# Shaping a minibinder for an actinomycete helix-turn-helix protein

An arginine on one of the target's helices marks this site, ringed by acidic and aromatic side chains from the starting binder. The target is a helix-turn-helix protein from Actinomycetes, and the binder is a 94-residue miniprotein.

Target sequence: MPRRAGQISPTTLRAAMSRRGVSADDIAAHLDISPNTVHSWLDGTRAPSAPLLVGLARALGLRPADLTLVSEDEERLHDLRLHAGLLQQEACEAAGLRQPQLSKMERGVSAPREELCNALAAAYGVPPARVLEAWNRTRNDRRRQSGAKFV

Starting binder: MSPQYRRAARVLRRLPTPAARRYFFYTIGYDLQQDGYTKEEIVDVLYDIVDDDPDLRDLVDDAPDLPDFPDPEAYFTDAELAEIDAEFEEVYAQ

Co-folded model of the target and the binder:
Amino acid sequence: MPRRAGQISPTTLRAAMSRRGVSADDIAAHLDISPNTVHSWLDGTRAPSAPLLVGLARALGLRPADLTLVSEDEERLHDLRLHAGLLQQEACEAAGLRQPQLSKMERGVSAPREELCNALAAAYGVPPARVLEAWNRTRNDRRRQSGAKFV
Amino acid sequence: MSPQYRRAARVLRRLPTPAARRYFFYTIGYDLQQDGYTKEEIVDVLYDIVDDDPDLRDLVDDAPDLPDFPDPEAYFTDAELAEIDAEFEEVYAQ
């Protein structure tokens, strides 16, 4: 089954928790969330929000990508944002974008112009080339989902 | 309501037509769905966004019955999308 964006590896989470000697209750207290939320990450039924993903990774001495297991060559445009710990509105504020602009880019509808690639790259702390490559993968996903309509 | 959704609520309220409101509503739902949120989590966010505005409550009333949030670009005709884009331009110009 294809991995949804924002999903984290329960195996990696458990291993990191074991290595640090922390429980689900410890994580819940640290992040100020319900232990049930942490258990939902451990059993794979829910994904953390972007800010919680970064907070969780930081608490465990990991990068967000270490938990999501989405490598650079697999990143879609929204993965870059999630790994930066930003909700869509926060990314828009940081990059000087309006939410419909970013949403269309993340859905593969609109290509980012060079200036937008640079702004997103700065907001996410990555090179502009990674933004463009991630968007290309996003667009390719859209084409597959739409049945690859042909003219 | 969290600060990032406060702006979304203001934009949603200022959109003049039901189609543009539905487009933005589905945009929020679809993008959260793509970020890995469950339907229940998304419905909670959408209720939080519209909770205090009776003009927007109809948008969330059918959300629990949806199997998935649709891609807003596939849900509307090209003519509707052009009109919706014009509404967003006007709202953001203010």
């Amino acid at each position: 089954m294809p991995r949804r964006a924002g999903q984290i590896s329960p195996t990696t989470l458990r291993a990191a928790m074991s290595r640090r000697g922390v429980s689900a209750d410890d994580i819940a207290a640290h992040l100020d969330i319900s232990p049930n939320t942490v258990h939902s990450w451990l059993d794979g039924t829910r994904a953390p929000s972007a800010p919680l993903l970064v907070g969780l990774a930081r608490a465990l001495g990991l990068r967000p990508a270490d938990l999501t297991l989405v490598s650079e060559d697999e990143e879609r445009l929204h993965d870059l944002r999630l790994h930066a710990g930003l909700l869509q509105q926060e990314a828009c504020e940081a990059a000087g974008l309006r939410q419909p602009q970013l949403s269309k880019m993340e859905r593969g509808v609109s290509a980012p112009r060079e200036e937008l690639c640079n702004a997103l790259a700065a907001a996410y702390g990555v090179p502009p080339a990674r933004v463009l490559e991630a968007w290309n993968r996003t667009r390719n996903d859209r084409r597959r989902q739409s049945g690859a309509k042909f003219v | 309501m969290s600060p990032q959704y406060r702006r979304a609520a203001r934009v949603l309220r200022r959109l003049p037509t039901p189609a543009a409101r539905r487009y933005f509503f589905y945009t929020i739902g679809y993008d959260l769905q793509q970020d890995g949120y469950t339907k229940e989590e998304i419905v909670d966010v959408l209720y939080d966004i519209v909770d205090d505005d009776p003009d927007l409550r109809d948008l969330v009333d059918d959300a629990p019955d949806l199997p998935d949030f649709p891609d807003p670009e596939a849900y509307f005709t090209d003519a509707e999308l052009a009109e919706i884009d014009a509404e967003f331009e006007e709202v953001y110009a203010q």

All structures and binding outcomes here are computed, and none has been measured. Each candidate edits the reference, meaning the best design so far, and is compared with it. Residues belong to the binder unless marked as the target's.

## The end of helix 2

Problem: What does p.Asp35Gln do to the starting design?

Solution: It ranks far worse. Asp35 forms a salt bridge with target Arg81 and rests against target Leu82, whereas the candidate cannot be docked reliably. Glutamine is longer and neutral, so the lost charge pairing is a likely cause.

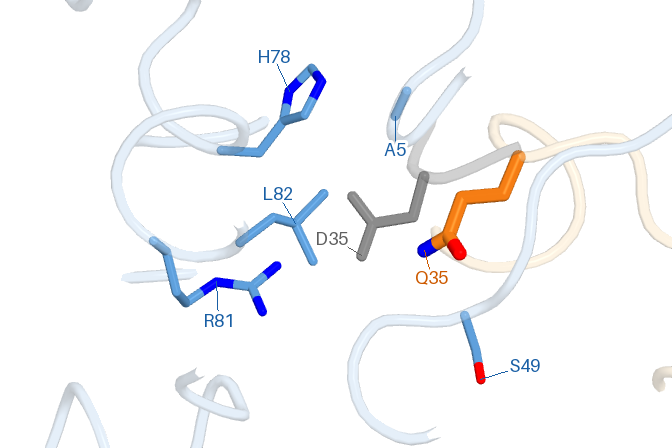
The p.Asp35Gln edit, old side chain gray and new orange, with target residues including Arg81 and Leu82 in blue. Throughout, dashed lines are the polar contacts of just the one model drawn; the text follows the consensus of the predictions, so the two can differ.

Problem: How does p.Gln33His + p.Glu90Ala fare?

Solution: It ranks better and becomes the reference. Neither position holds a steady target contact before or after, but Gln34 gains a backbone-to-backbone hydrogen bond with target Ala5. The benefit may be indirect and cannot be assigned to either edit.

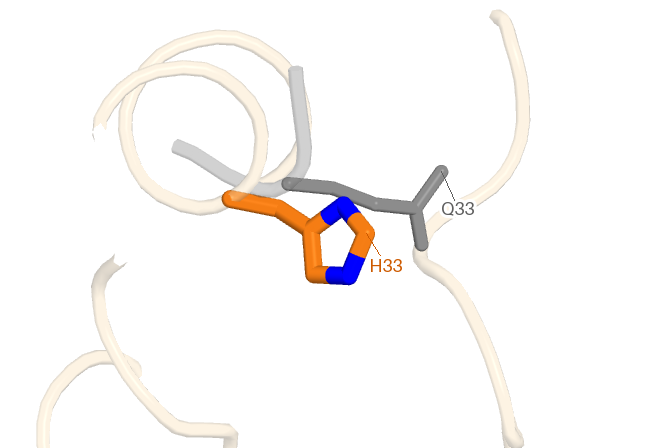
The p.Gln33His edit, with no target residue near enough to draw.

## Around target Arg107

Problem: What follows from p.Glu73Tyr?

Solution: The edit is predicted to destabilize the complex greatly. Glu73 reaches from a loop to pair with target Arg107 and touch target Val109. With tyrosine, no dependable binding arrangement emerges, suggesting that a bulky neutral ring cannot replace the carboxylate.

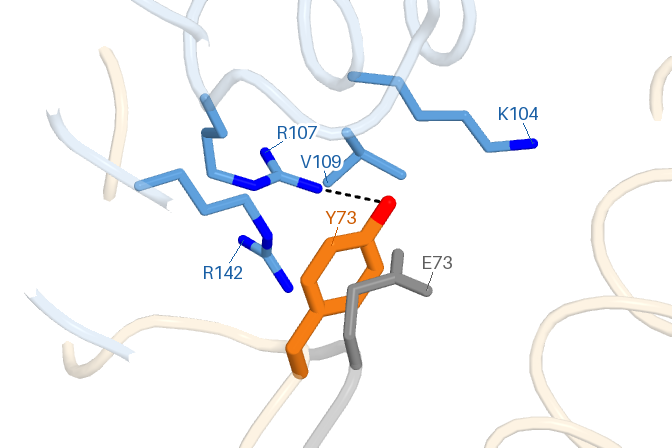
The p.Glu73Tyr edit beside target Lys104, Arg107, Val109 and Arg142.

Problem: Where does p.Tyr23Phe + p.Asp31Leu rank?

Solution: It ranks far worse, and its placement is uncertain. In the reference, Tyr23 hydrogen-bonds to target Arg107, and Asp31 to target Gln88 and Ser103. Both helix 2 edits remove the oxygens that make such bonds, so either could be responsible.

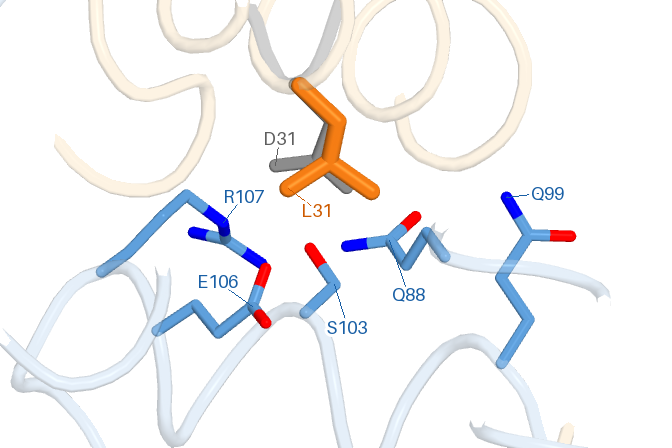
The p.Asp31Leu edit, overlaid on the reference pose, near target Gln88, Ser103 and Arg107.

Problem: How does p.Thr27Arg + p.Tyr30Phe compare?

Solution: It is far inferior by the score, with no trustworthy pose. Thr27 only grazes target Ser103 and Arg107, while Tyr30 lies against that arginine. The new positive charge may repel it, although the missing tyrosine hydroxyl could also matter.

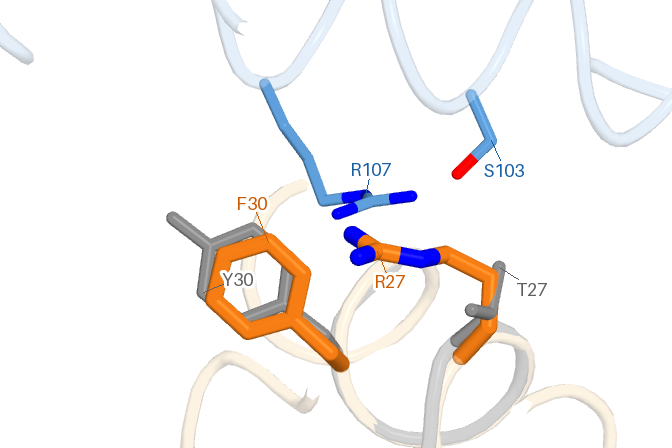
The p.Thr27Arg + p.Tyr30Phe edits, overlaid on the reference pose, with target Ser103 and Arg107.

## Along helix 2 and the following loop

Problem: What is the effect of p.Ile28Gln?

Solution: It is predicted to stabilize the complex and is carried forward. Ile28 has no lasting target contact, whereas Gln28 hydrogen-bonds to target Gln99, as Asp31 now does too. These polar links apparently outweigh the packing lost between Gln4 and target Gln89, and between Pro72 and target Arg107.

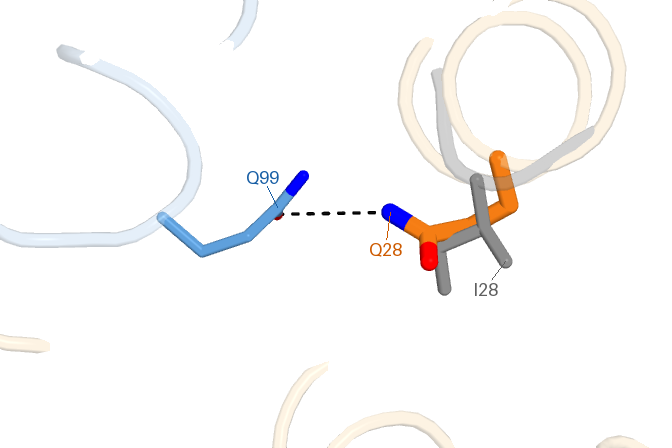
The p.Ile28Gln edit with target Gln99.

Problem: What happens with p.Tyr37Glu + p.Glu89Ser?

Solution: The candidate ranks far worse. Loop residue Tyr37 sits against target Ser49 and Pro51, but glutamate merely brushes the serine. Asp35 also loses its hold on target Ala50 and lies near the like charge of target Glu106, though Arg7 gains a salt bridge with target Glu93. Position 89 has no steady contact either way, making the lost ring the likelier, but unproven, cause.

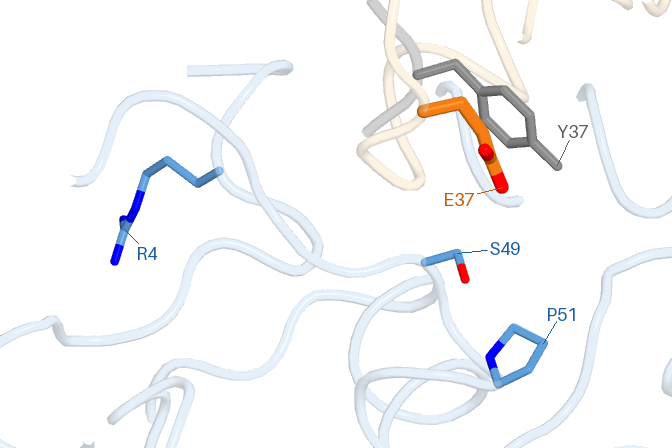
The p.Tyr37Glu edit near target Arg4, Ser49 and Pro51.

Problem: How does the complex respond to p.Phe24Tyr + p.Asp35Pro?

Solution: A large destabilization is predicted, and the binder finds no convincing position. Phe24 scarcely meets target Gln99, but Asp35 pairs with target Arg81 and shares a backbone hydrogen bond with target Ala50. Proline removes the charge and may distort the helix end, though the two edits are not separated.

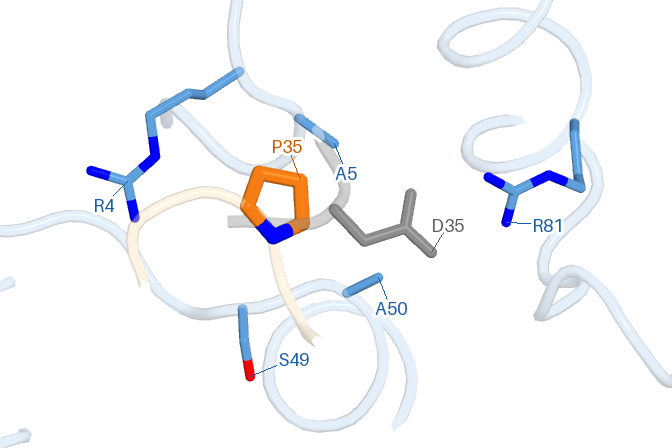
The p.Asp35Pro edit, overlaid on the reference pose, near target Ala5, Ala50 and Arg81.

Problem: What comes of p.Thr27Ile + p.Ala63Tyr?

Solution: The pair is superior by the score, and both edits enter the reference. Where threonine only skims the target, Ile27 packs against target Pro100, a nonpolar ring suited to a hydrocarbon side chain. Position 63, in helix 4, has no steady contact in either form. Tyr30 trades target Pro2 for Met1, His33 gains a backbone hydrogen bond with target Arg4, and Asp31 releases target Gln99. Ile27 plausibly helps, but is never tested alone.

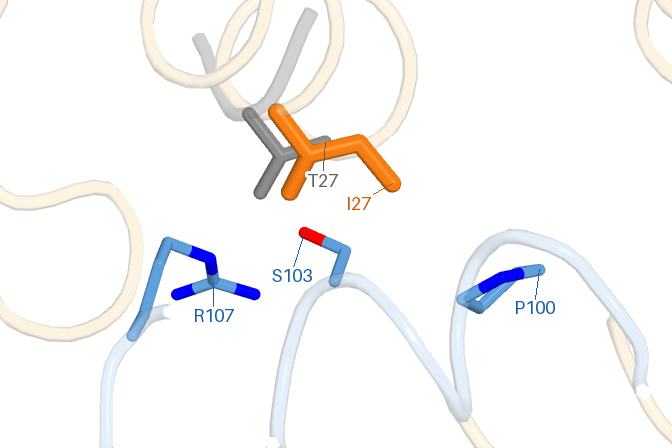
The p.Thr27Ile edit with target Pro100, Ser103 and Arg107.

## The target's glutamine patch

Problem: Where does p.Arg7Trp + p.Gln28Asn leave the design?

Solution: It ranks worse, and the pose shifts. In helix 1, Arg7 lies against target Gln89, while Trp7 meets target Glu93 instead. Asn28 keeps the bond to target Gln99 and adds one to target Gln89. However, hydrogen bonds from Tyr23 to target Arg107 and from Asp31 to target Gln88 disappear, perhaps costing more than the new contacts provide.

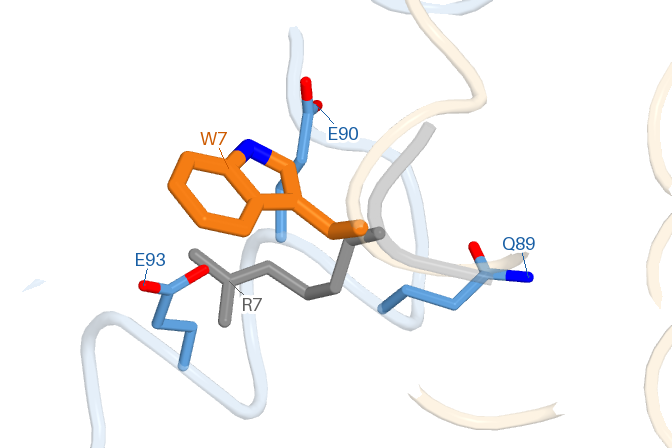
The p.Arg7Trp edit, with the old binder overlaid on the new pose, near target Gln89, Glu90 and Glu93.

Problem: What does p.Asp31Asn + p.Asp35Phe produce?

Solution: The result is far inferior by the score, and the binder moves. Asn31 hydrogen-bonds to target Arg81 but lacks aspartate's salt bridge to target Arg107 and hydrogen bonds to target Gln88 and Ser103. Phe35 settles against target Ala5, Gly6 and Leu82, giving up the salt bridge to target Arg81. New packing seems a poor substitute for these charge pairs.

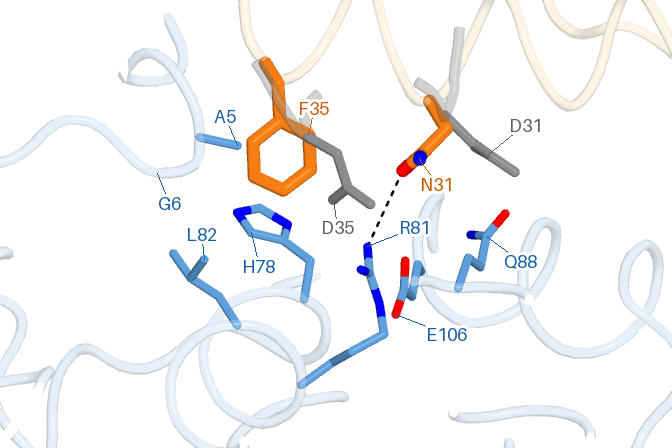
The p.Asp31Asn + p.Asp35Phe edits near target Ala5, Gly6, Arg81, Leu82 and Gln88.

## From the target's N-terminus to its Gln99

Problem: How does p.Tyr30Trp + p.Asp85Gln rank?

Solution: It ranks far worse. Trp30 retains tyrosine's contact with target Arg107 but not target Met1, and His33 loses its packing against target Met1 and its bond to target Arg4. In helix 5, the salt bridge from Asp85 to target Lys104 becomes a hydrogen bond. Either the looser N-terminal contact or the lost charge could explain the drop.

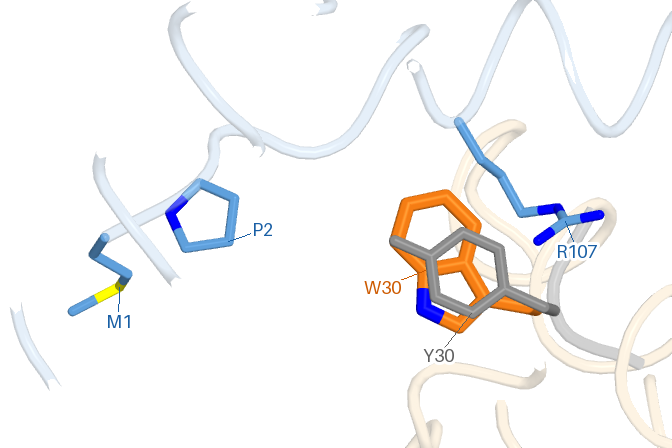
The p.Tyr30Trp edit with target Met1, Pro2 and Arg107.

Problem: What is predicted for p.Gly36Asp + p.Phe69Ile?

Solution: These loop edits are predicted to destabilize the complex severely, leaving its geometry unresolved. Gly36 makes a backbone hydrogen bond with target Arg4, while Phe69 hardly reaches target Met1. The turn may need glycine's conformational freedom, though an effect from position 69 remains possible.

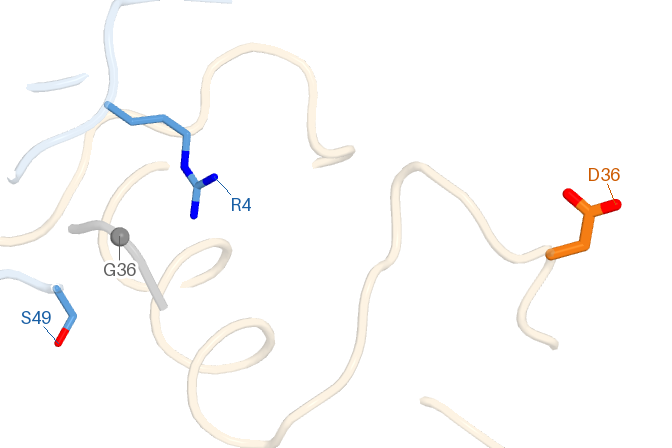
The p.Gly36Asp edit, overlaid on the reference pose, with target Arg4 and Ser49.

Problem: What difference does p.Gln28Met make?

Solution: It ranks worse. Methionine loses the hydrogen bond to target Gln99 and finds no steady partner. Gln34 gains contact with target His78, but His33 and Tyr37 lose backbone bonds to target Arg4. Like the earlier comparison with isoleucine, this suggests that position 28 benefits from a polar tip.

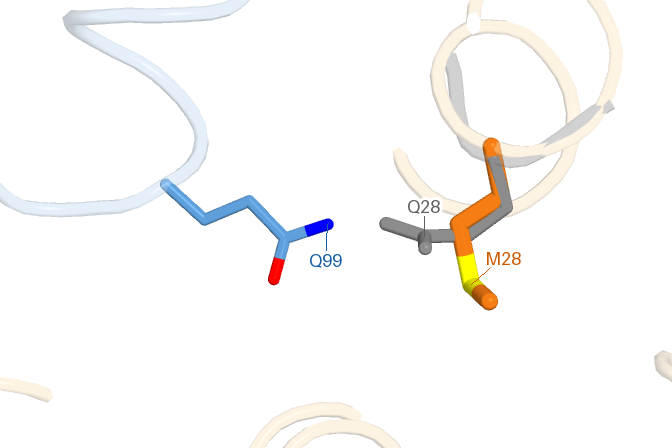
The p.Gln28Met edit with target Gln99.

Problem: How does p.His33Gln + p.Glu73Pro perform?

Solution: By the score it is far inferior, and no reliable complex emerges. His33 lies against target Met1 and Arg4, and Glu73 pairs with target Arg107. Losing that acid fits the earlier tyrosine result, but proline's rigidity or the histidine's removal may contribute.

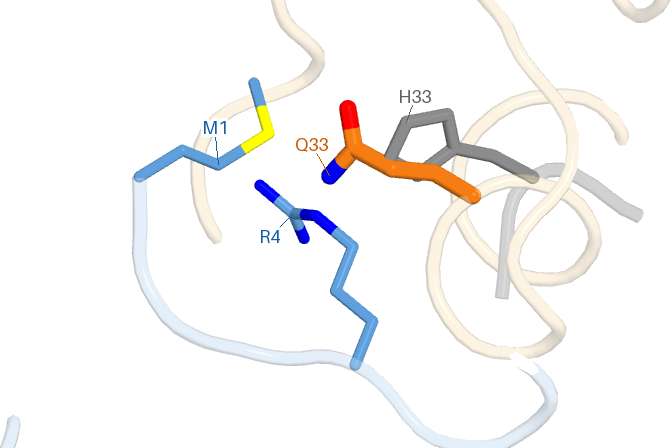
The p.His33Gln edit with target Met1 and Arg4.

## The whole interface

The best design carries p.Thr27Ile + p.Ile28Gln + p.Gln33His + p.Ala63Tyr + p.Glu90Ala. It ranks far better than the start, and its interface is predicted with confidence.

Final binder: MSPQYRRAARVLRRLPTPAARRYFFYIQGYDLHQDGYTKEEIVDVLYDIVDDDPDLRDLVDDYPDLPDFPDPEAYFTDAELAEIDAEFEAVYAQ

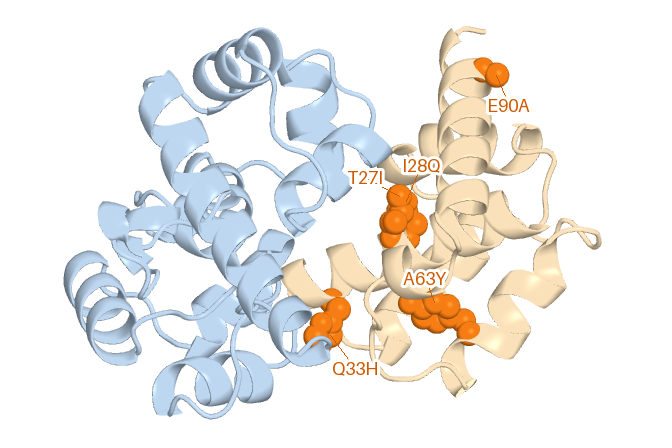
The final complex, with the target pale blue, the binder pale orange and side chains that differ from the start as orange spheres.

The predictions favor acids facing the target's basic residues: Asp31 and Glu73 at target Arg107, Asp35 at target Arg81, and Asp85 at target Lys104. Single edits support this at positions 35 and 73, while the evidence at 31 and 85 comes from paired edits.

Helix 2 and its following loop carry most of the interface. There the favored design has glutamine at 28 for target Gln99, a nonpolar side chain at 27 for target Pro100, tyrosines at 23, 30 and 37, and His33, Gln34 and Gly36 along the target's N-terminus. Elsewhere, Asp71 pairs with target Arg142, and Phe88 and Tyr92 cover target Pro100, but these are untested.

Above all, the predictions discourage neutralizing the tested interface acids. With less certainty, they also argue against arginine at 27, proline at 35 or 73, tryptophan at 7 or 30, and acids at 36 or 37.